# Mutations in a minibinder against an HD domain-containing protein

Target, an HD domain-containing protein from Lachnobacterium bovis: MYEVALEIATEAHKGQKDDAGKDYINHPLKVASLCKNKKAKIVALLHDTIEDTFVTKEYLLEKKISSDIVEAVVLVTKEKGYDPVEYFTRIKNNPIAKEVKLADLTHNSDLSRIDNPNEHQINRVAKYKKQMAFLKDEIKTL

Starting binder: GRLSDAEKDRRITALIMRLREIFIRLGGEAARREMGRLMRRRLKTEDDFKRFKRLLGILGPRMSVDFLNMAYRLLKEVQREAEQ

Co-folded model of the target and the binder:
Amino acid sequence: MYEVALEIATEAHKGQKDDAGKDYINHPLKVASLCKNKKAKIVALLHDTIEDTFVTKEYLLEKKISSDIVEAVVLVTKEKGYDPVEYFTRIKNNPIAKEVKLADLTHNSDLSRIDNPNEHQINRVAKYKKQMAFLKDEIKTL
Amino acid sequence: GRLSDAEKDRRITALIMRLREIFIRLGGEAARREMGRLMRRRLKTEDDFKRFKRLLGILGPRMSVDFLNMAYRLLKEVQREAEQ
């Protein structure tokens, strides 16, 4: 299943770039490498496909991605107008989605991959660290 | 900035027709019929955009990924124009 998910993510993110101007697929690959659970690694590969590409939950199910993996991908997908408290609360209550989102936030918080980060990038990292603390139950509110 | 309702409708129509042309050239008969139905609904609301994307996902295993990527980019452009 990992190889199928990697193929889907690679094809769907083709031509997309990250904030550093590198191929976007490198982000899902890095997030997967930070996950330990086998299902979390698969969710990590797919975690931005619904948000940023043509991919839908129906597409993933038709490609034989298991329903628990698809559910976790849906949970980590932001929709227009979403409520951040509800979003992070639902993620915290799903062990697979939580592991993936913590890995995602860890990778996005790594300023060492950006030469001379600007004030916006530094402020985003502070926000991400608060979100990680919430997911870890280190704080009770966002 | 602000466009008249008539100009927004013209831009939405043009983008929809481009999507239809792509589906006719690359999609099967069922995909063409379903796209035609969706285009008559005119993609005016957020629900319409969600329905269109869902349709791409359902039909996608029968289409090339290059087509799906192009259709999604055009959908996002239509969505952006409708929100102006």

All structures and binding outcomes described here were predicted by computation, not measured.

Trial 1. The complex between the target and the K50R, K53I, Y72D variant was predicted to be less tight than with the template, the best design so far, which here was the starting binder. The variant could not be placed reliably. Helix 3 of the binder had supplied K50, salt-bridged to target E79, and K53, hydrogen-bonded to the backbone of target I50, T53 and V55. Y72, in helix 4, had rested against target D52, T53 and F54. Isoleucine cannot donate side-chain hydrogen bonds, and aspartate replaced a broad ring with a negative charge near target D52, so either may have contributed.

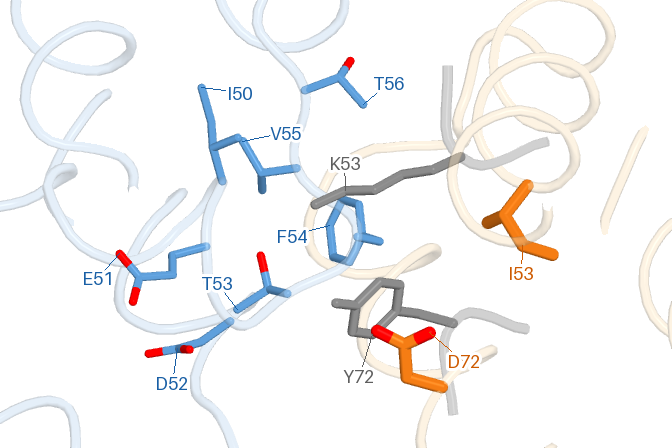
Binder K53I and Y72D, overlaid on the template's pose near target I50 to T56, with old side chains gray, new ones orange and target residues blue. Throughout, dashed lines are the polar contacts of just the one model drawn; the text counts only contacts that most of the models share.

Trial 2. The predicted outcome of A6E, L56Y and V78I for engagement of the target was an improvement. Binder position 56, in helix 3, had made no lasting contact as leucine, but tyrosine reached target F54, while positions 6 and 78 stayed off the interface. The added aromatic contact may have helped, although binder K53 lost its contact with target F54 and its hydrogen bonds to target I50 and T53. All three mutations entered the template.

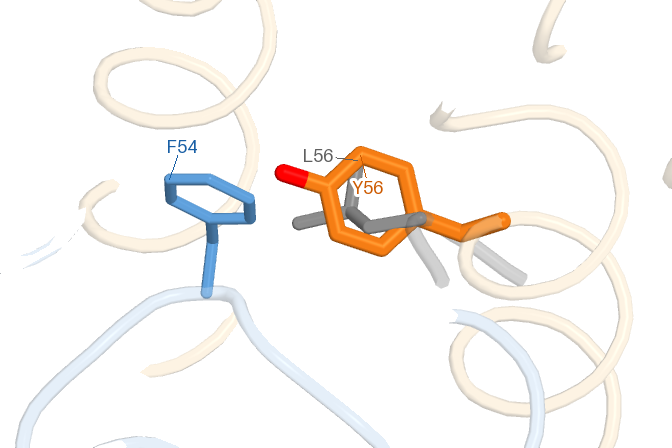
Binder L56Y beside target F54.

Trial 3. With Y56A and L68W in place, the binder was predicted to underperform the template by a wide margin. No dependable complex emerged. Binder Y56 and L68, the latter in helix 4, had both lain against target F54. Alanine would leave a gap there and tryptophan could crowd the ring, but their effects were not separated.

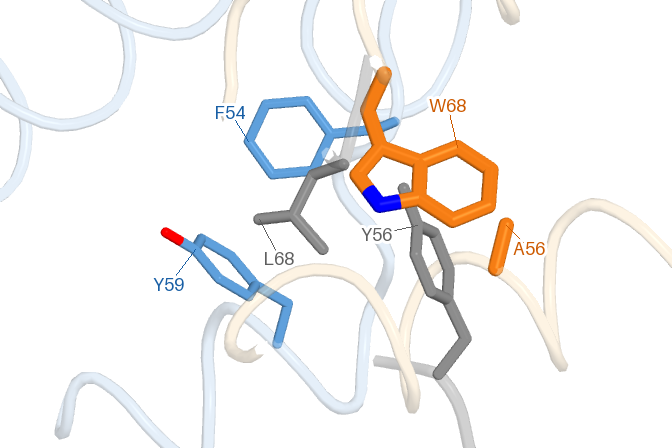
Binder L68W and Y56A with target F54 and Y59.

Trial 4. Carrying G57L and I58F, the binder was predicted to hold the target far more loosely. Its placement became uncertain. In helix 3, binder G57 had skimmed target T56, E58, Y59 and E62, while I58 leaned on target E58. Glycine lets a helix approach a surface closely, so added bulk may have pushed the partners apart.

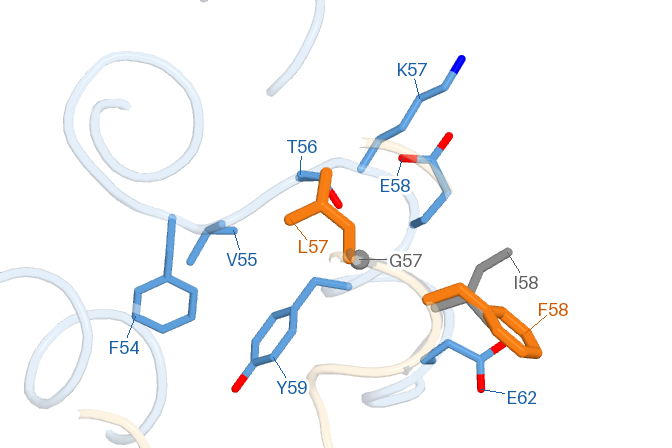
Binder G57L and I58F, overlaid on the template's pose near target F54 to Y59 and E62.

Trial 5. Predicted binding under N69D and Y72R was severely impaired. The variant found no convincing position on the target. Binder N69, in helix 4, had only grazed target F54, whereas Y72 covered target T53 and F54. Arginine might seem suited to this acidic loop, but like the earlier aspartate it removed the aromatic ring. The new charge at binder position 69 may also have been costly.

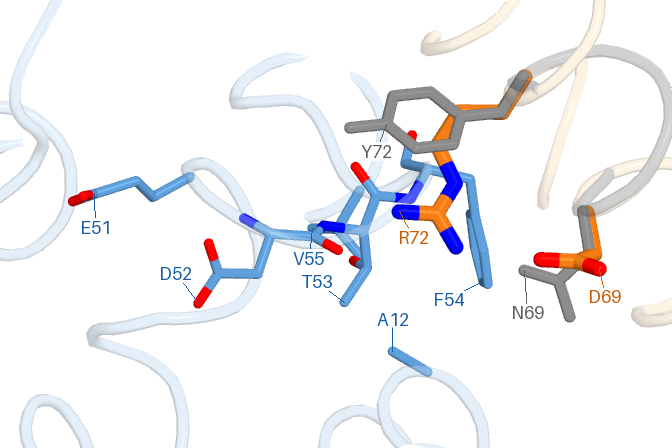
Binder Y72R and N69D, overlaid on the template's pose near target A12 and E51 to V55.

Trial 6. R2P and D47E left the binder's predicted hold on the target tighter. Neither position, in the binder's N-terminal loop and helix 3 respectively, made a persistent contact before or after. Glutamate favors helices more than aspartate does, and proline restricts the backbone, so the benefit may have come through the binder's own structure. Both were carried forward.

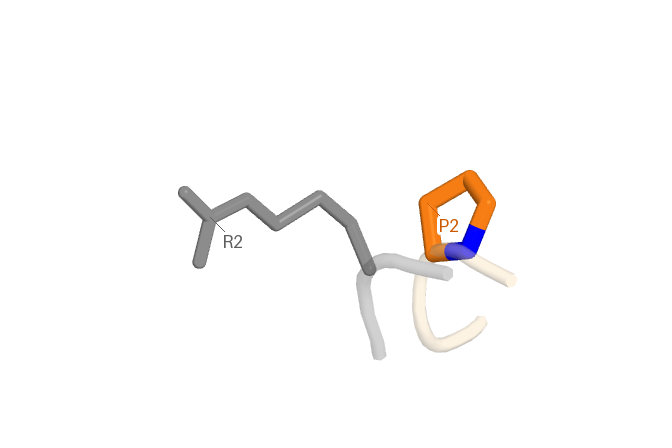
Binder R2P, with no target residue close enough to draw.

Trial 7. The complex between the target and the Y56L, E77K variant was predicted to be much weaker than the template's. Binder Y56 had lain against target F54 and T56, whereas leucine only brushed F54. Position 77, in helix 4, remained off the interface. Binder K53 regained hydrogen bonds to the backbone of target I50 and T53, and K50 bridged to target E79. With gains offsetting losses, the contacts did not readily explain so large a decline.

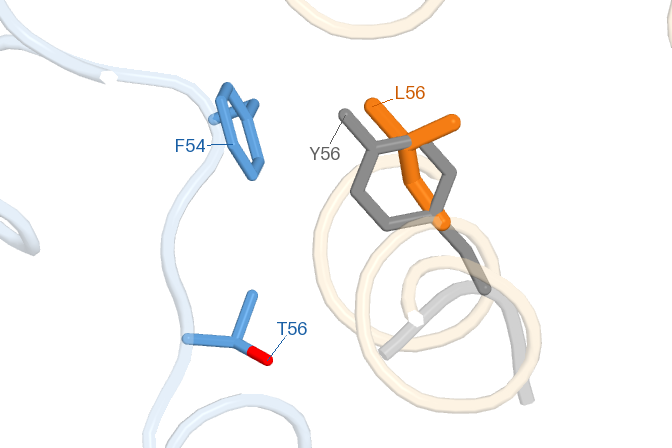
Binder Y56L with target F54 and T56.

Trial 8. The outcome of Y56E and N69W for modelled engagement was a large loss. No reliable arrangement of the partners was found. Glutamate put a charge where binder Y56 had met target F54 and T56, and tryptophan greatly enlarged binder N69, which had just reached F54. Either could have disturbed the fit around that nonpolar ring.

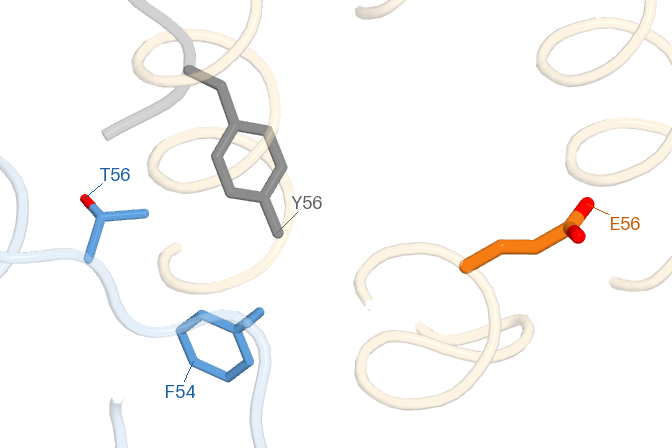
Binder Y56E, overlaid on the template's pose near target F54 and T56.

Trial 9. With G60L and L68I in place, the binder fell far short of the template in the prediction. Its position on the target was unresolved. Binder G60, at the end of helix 3, had lightly touched target Y59 and may have had no room for a side chain. Isoleucine kept the size of binder L68 but branches nearer the backbone, which could alter its fit against target F54.

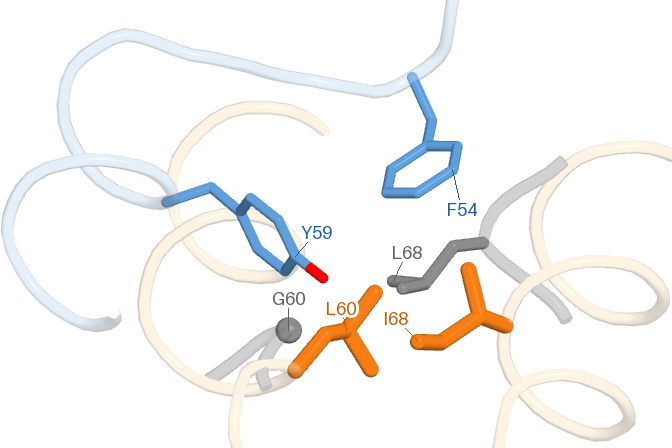
Binder L68I and G60L with target F54 and Y59.

Trial 10. With D5A, K8A and R42S, the binder was expected to grip the target more loosely. These positions, in binder helices 1 and 2, made no regular contact with the target in either form. The interface therefore offered no explanation, and the template was kept.

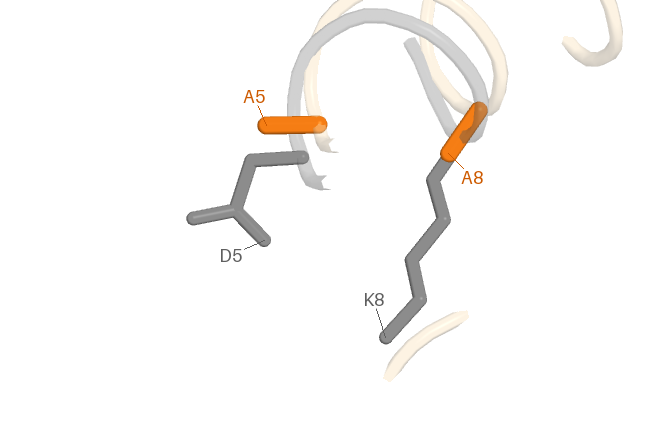
Binder D5A and K8A, with no target residue close enough to draw.

Trial 11. Computed binding under I58L, P61L and L68I was greatly impaired. The model gave no trustworthy complex. Binder I58 had met target E58 and E62, P61 had nestled against target Y59, E62 and K63, and L68 had touched target F54. All three replacements were nonpolar, which suggested that shape mattered, possibly including the constraint proline placed on the loop between binder helices 3 and 4.

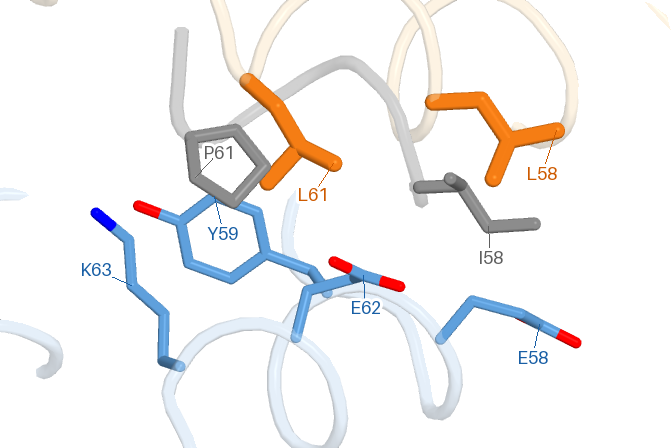
Binder P61L and I58L with target E58, Y59, E62 and K63.

Trial 12. K53Q and I58R left the predicted hold looser than the template's. Binder K53 only grazed target T56 in this template, and glutamine did the same. Arginine at binder position 58 kept the contact with target E58 but lost that with E62, and formed no salt bridge. Placing a positive charge near these glutamates was apparently not enough to help.

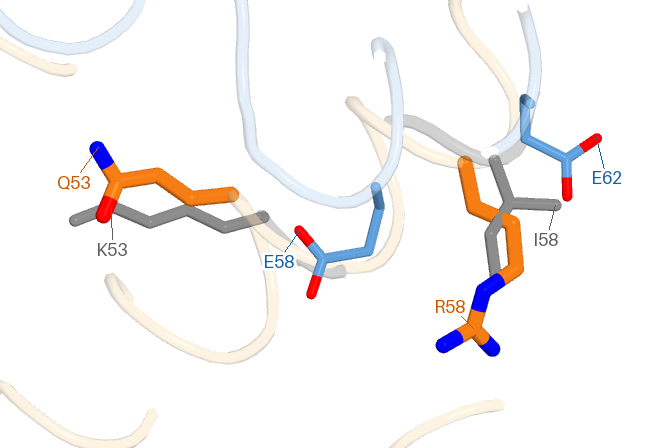
Binder I58R and K53Q with target E58 and E62.

Trial 13. The complex between the target and the T13I, L38E, Y56L variant was predicted to be tighter than the template's. Binder positions 13 and 38, in helices 1 and 2, lay outside the interface. Leucine 56 again only brushed target F54, while binder K53 recovered its contact with that ring and its hydrogen bonds to target I50 and T53. Binder R54 and P61 lost contact with target E58 and K63, respectively. Since Y56L had also appeared in the large loss of trial 7, its companions probably mattered, perhaps through the binder's fold. This variant became the template.

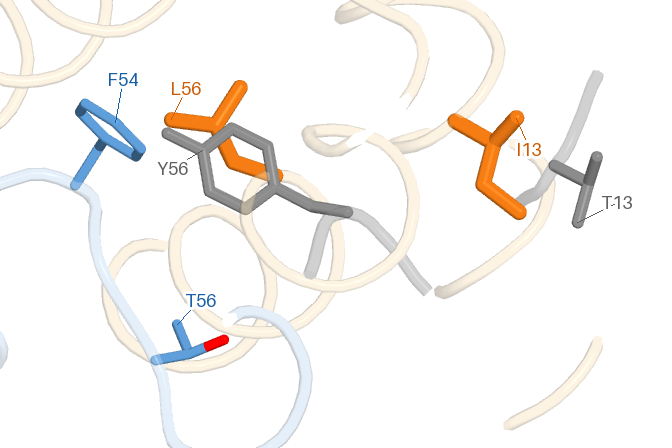
Binder Y56L and T13I, with target F54 and T56.

Trial 14. The predicted outcome of K53F and N69Y was a large loss of engagement. Phenylalanine at binder position 53 touched only target T56, giving up lysine's hydrogen bonds to the loop backbone. Binder N69 had hydrogen-bonded to the backbone of target E11, whereas tyrosine bonded to that of A12 and lay against A12, T53 and F54. Binder D66 and R73 also lost their links to target K14, and Y72 its contact with target D52. The new rings seemingly could not replace this polar network.

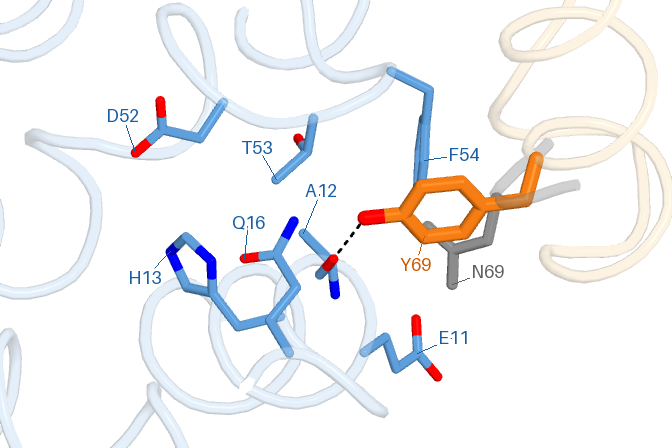
Binder N69Y with target E11, A12, H13, Q16 and D52 to F54.

Trial 15. With L56K and N69M in place, the binder was predicted to perform far below the template. Lysine at binder position 56 skimmed target F54, as leucine had. Methionine at 69 touched target T53 but lost asparagine's contact with F54 and hydrogen bond to E11. Binder K53 also let go of target I50, T53 and F54. Weaker anchoring to the target backbone was a plausible cause.

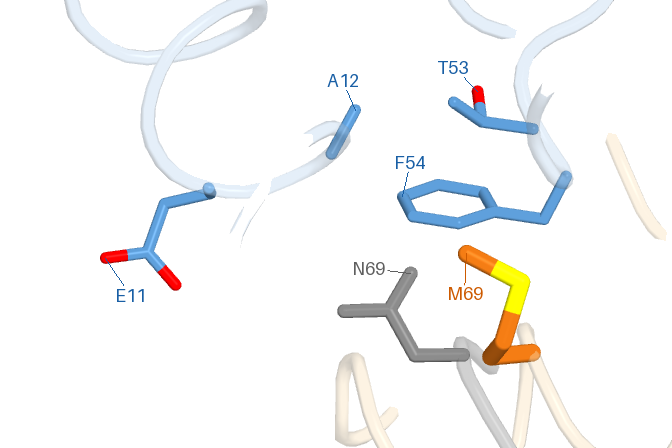
Binder N69M with target E11, A12, T53 and F54.

Trial 16. Bearing G57Y and E83L, the binder was predicted to bind far more loosely. It could not be positioned with confidence. Binder G57 had sat lightly against target F54, T56 and Y59, where tyrosine, like leucine earlier, was probably too bulky. E83L also removed the charge that paired the end of helix 4 with target K80.

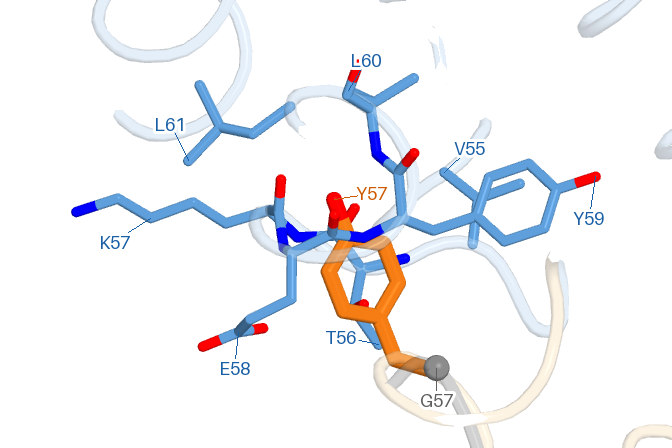
Binder G57Y, overlaid on the template's pose near target V55 to L61.

Trial 17. Predicted binding under D5A, R32K and R41E was essentially preserved. None of these positions in binder helices 1 and 2 engaged the target before or after, which was consistent with their tolerance. The template was retained.

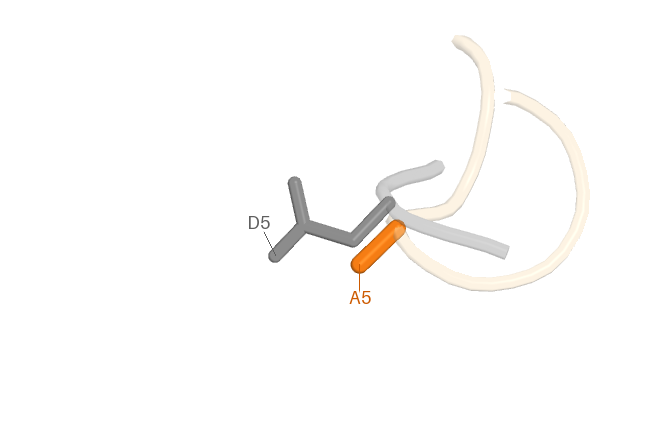
Binder D5A, with no target residue close enough to draw.

Trial 18. R41E, E77K and Q79E left the modelled hold about as it was. These charge changes in binder helices 2 and 4 lay away from the interface and were not adopted. E77K was tolerated in this company, so it was hard to blame it alone for trial 7.

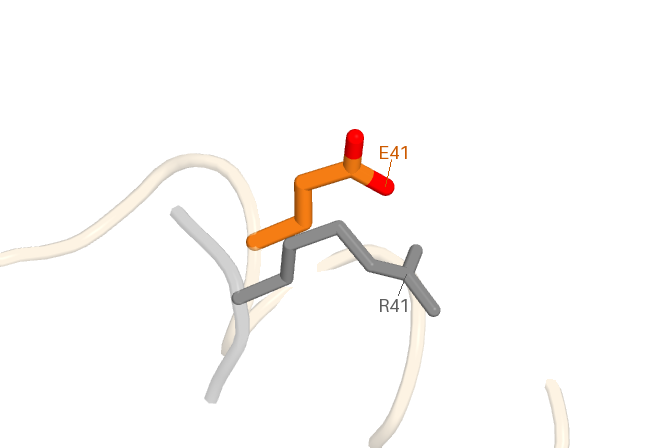
Binder R41E, with no target residue close enough to draw.

Trial 19. The complex between the target and the L68V, R73Y, E83N variant was predicted to be far weaker than the template's. No credible binding geometry remained. Valine shortened binder L68's reach toward target F54, tyrosine replaced the arginine that hydrogen-bonded to the backbone of target K14, and asparagine removed the charge paired with target K80. The loss could not be assigned to any one of these helix 4 mutations.

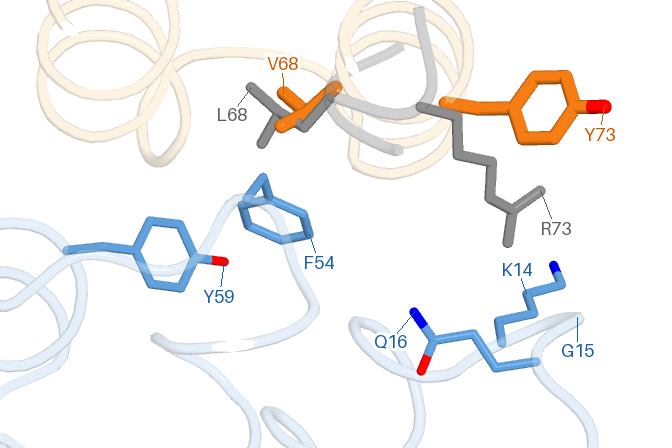
Binder R73Y and L68V with target K14, G15, Q16, F54 and Y59.

The best design was that of trial 13, which was predicted to bind far better than the starting binder and had a confidently modelled interface. It carried R2P, A6E, T13I, L38E, D47E and V78I, with position 56 back at leucine. None of these made lasting contact with the target, so their benefit was presumably indirect.

Final binder: GPLSDEEKDRRIIALIMRLREIFIRLGGEAARREMGREMRRRLKTEEDFKRFKRLLGILGPRMSVDFLNMAYRLLKEIQREAEQ

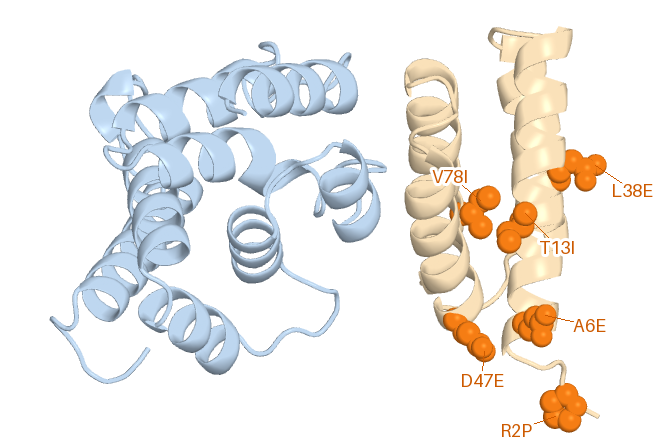
The final complex, with the target pale blue, the binder pale orange and side chains that differ from the start shown as orange spheres.

The predictions favored a binder that surrounded target F54 with nonpolar V65 and L68 and aromatic Y72, joined by K53 and N69. Around this center they favored side chains that could hydrogen-bond to the target backbone: binder K53 to I50, T53 and V55, N69 to E11, Y72 to E51, and R73 to K14. Binder I58 and P61 provided compact nonpolar surfaces against target E58, Y59 and E62. Acidic side chains met the target's lysines, with binder D66 paired to K14 and binder E46 and E83 to K80. Binder position 56 accepted leucine or tyrosine, depending on the rest of the sequence.

Because mutations always came in groups, the warnings for single positions remain inferences. The predictions disfavored variants that added bulk at binder G57 or G60, reshaped I58, P61 or L68, put a charge in place of Y72, or replaced K53, N69, R73 or E83. They favored keeping these contact residues and seeking gains elsewhere in the binder.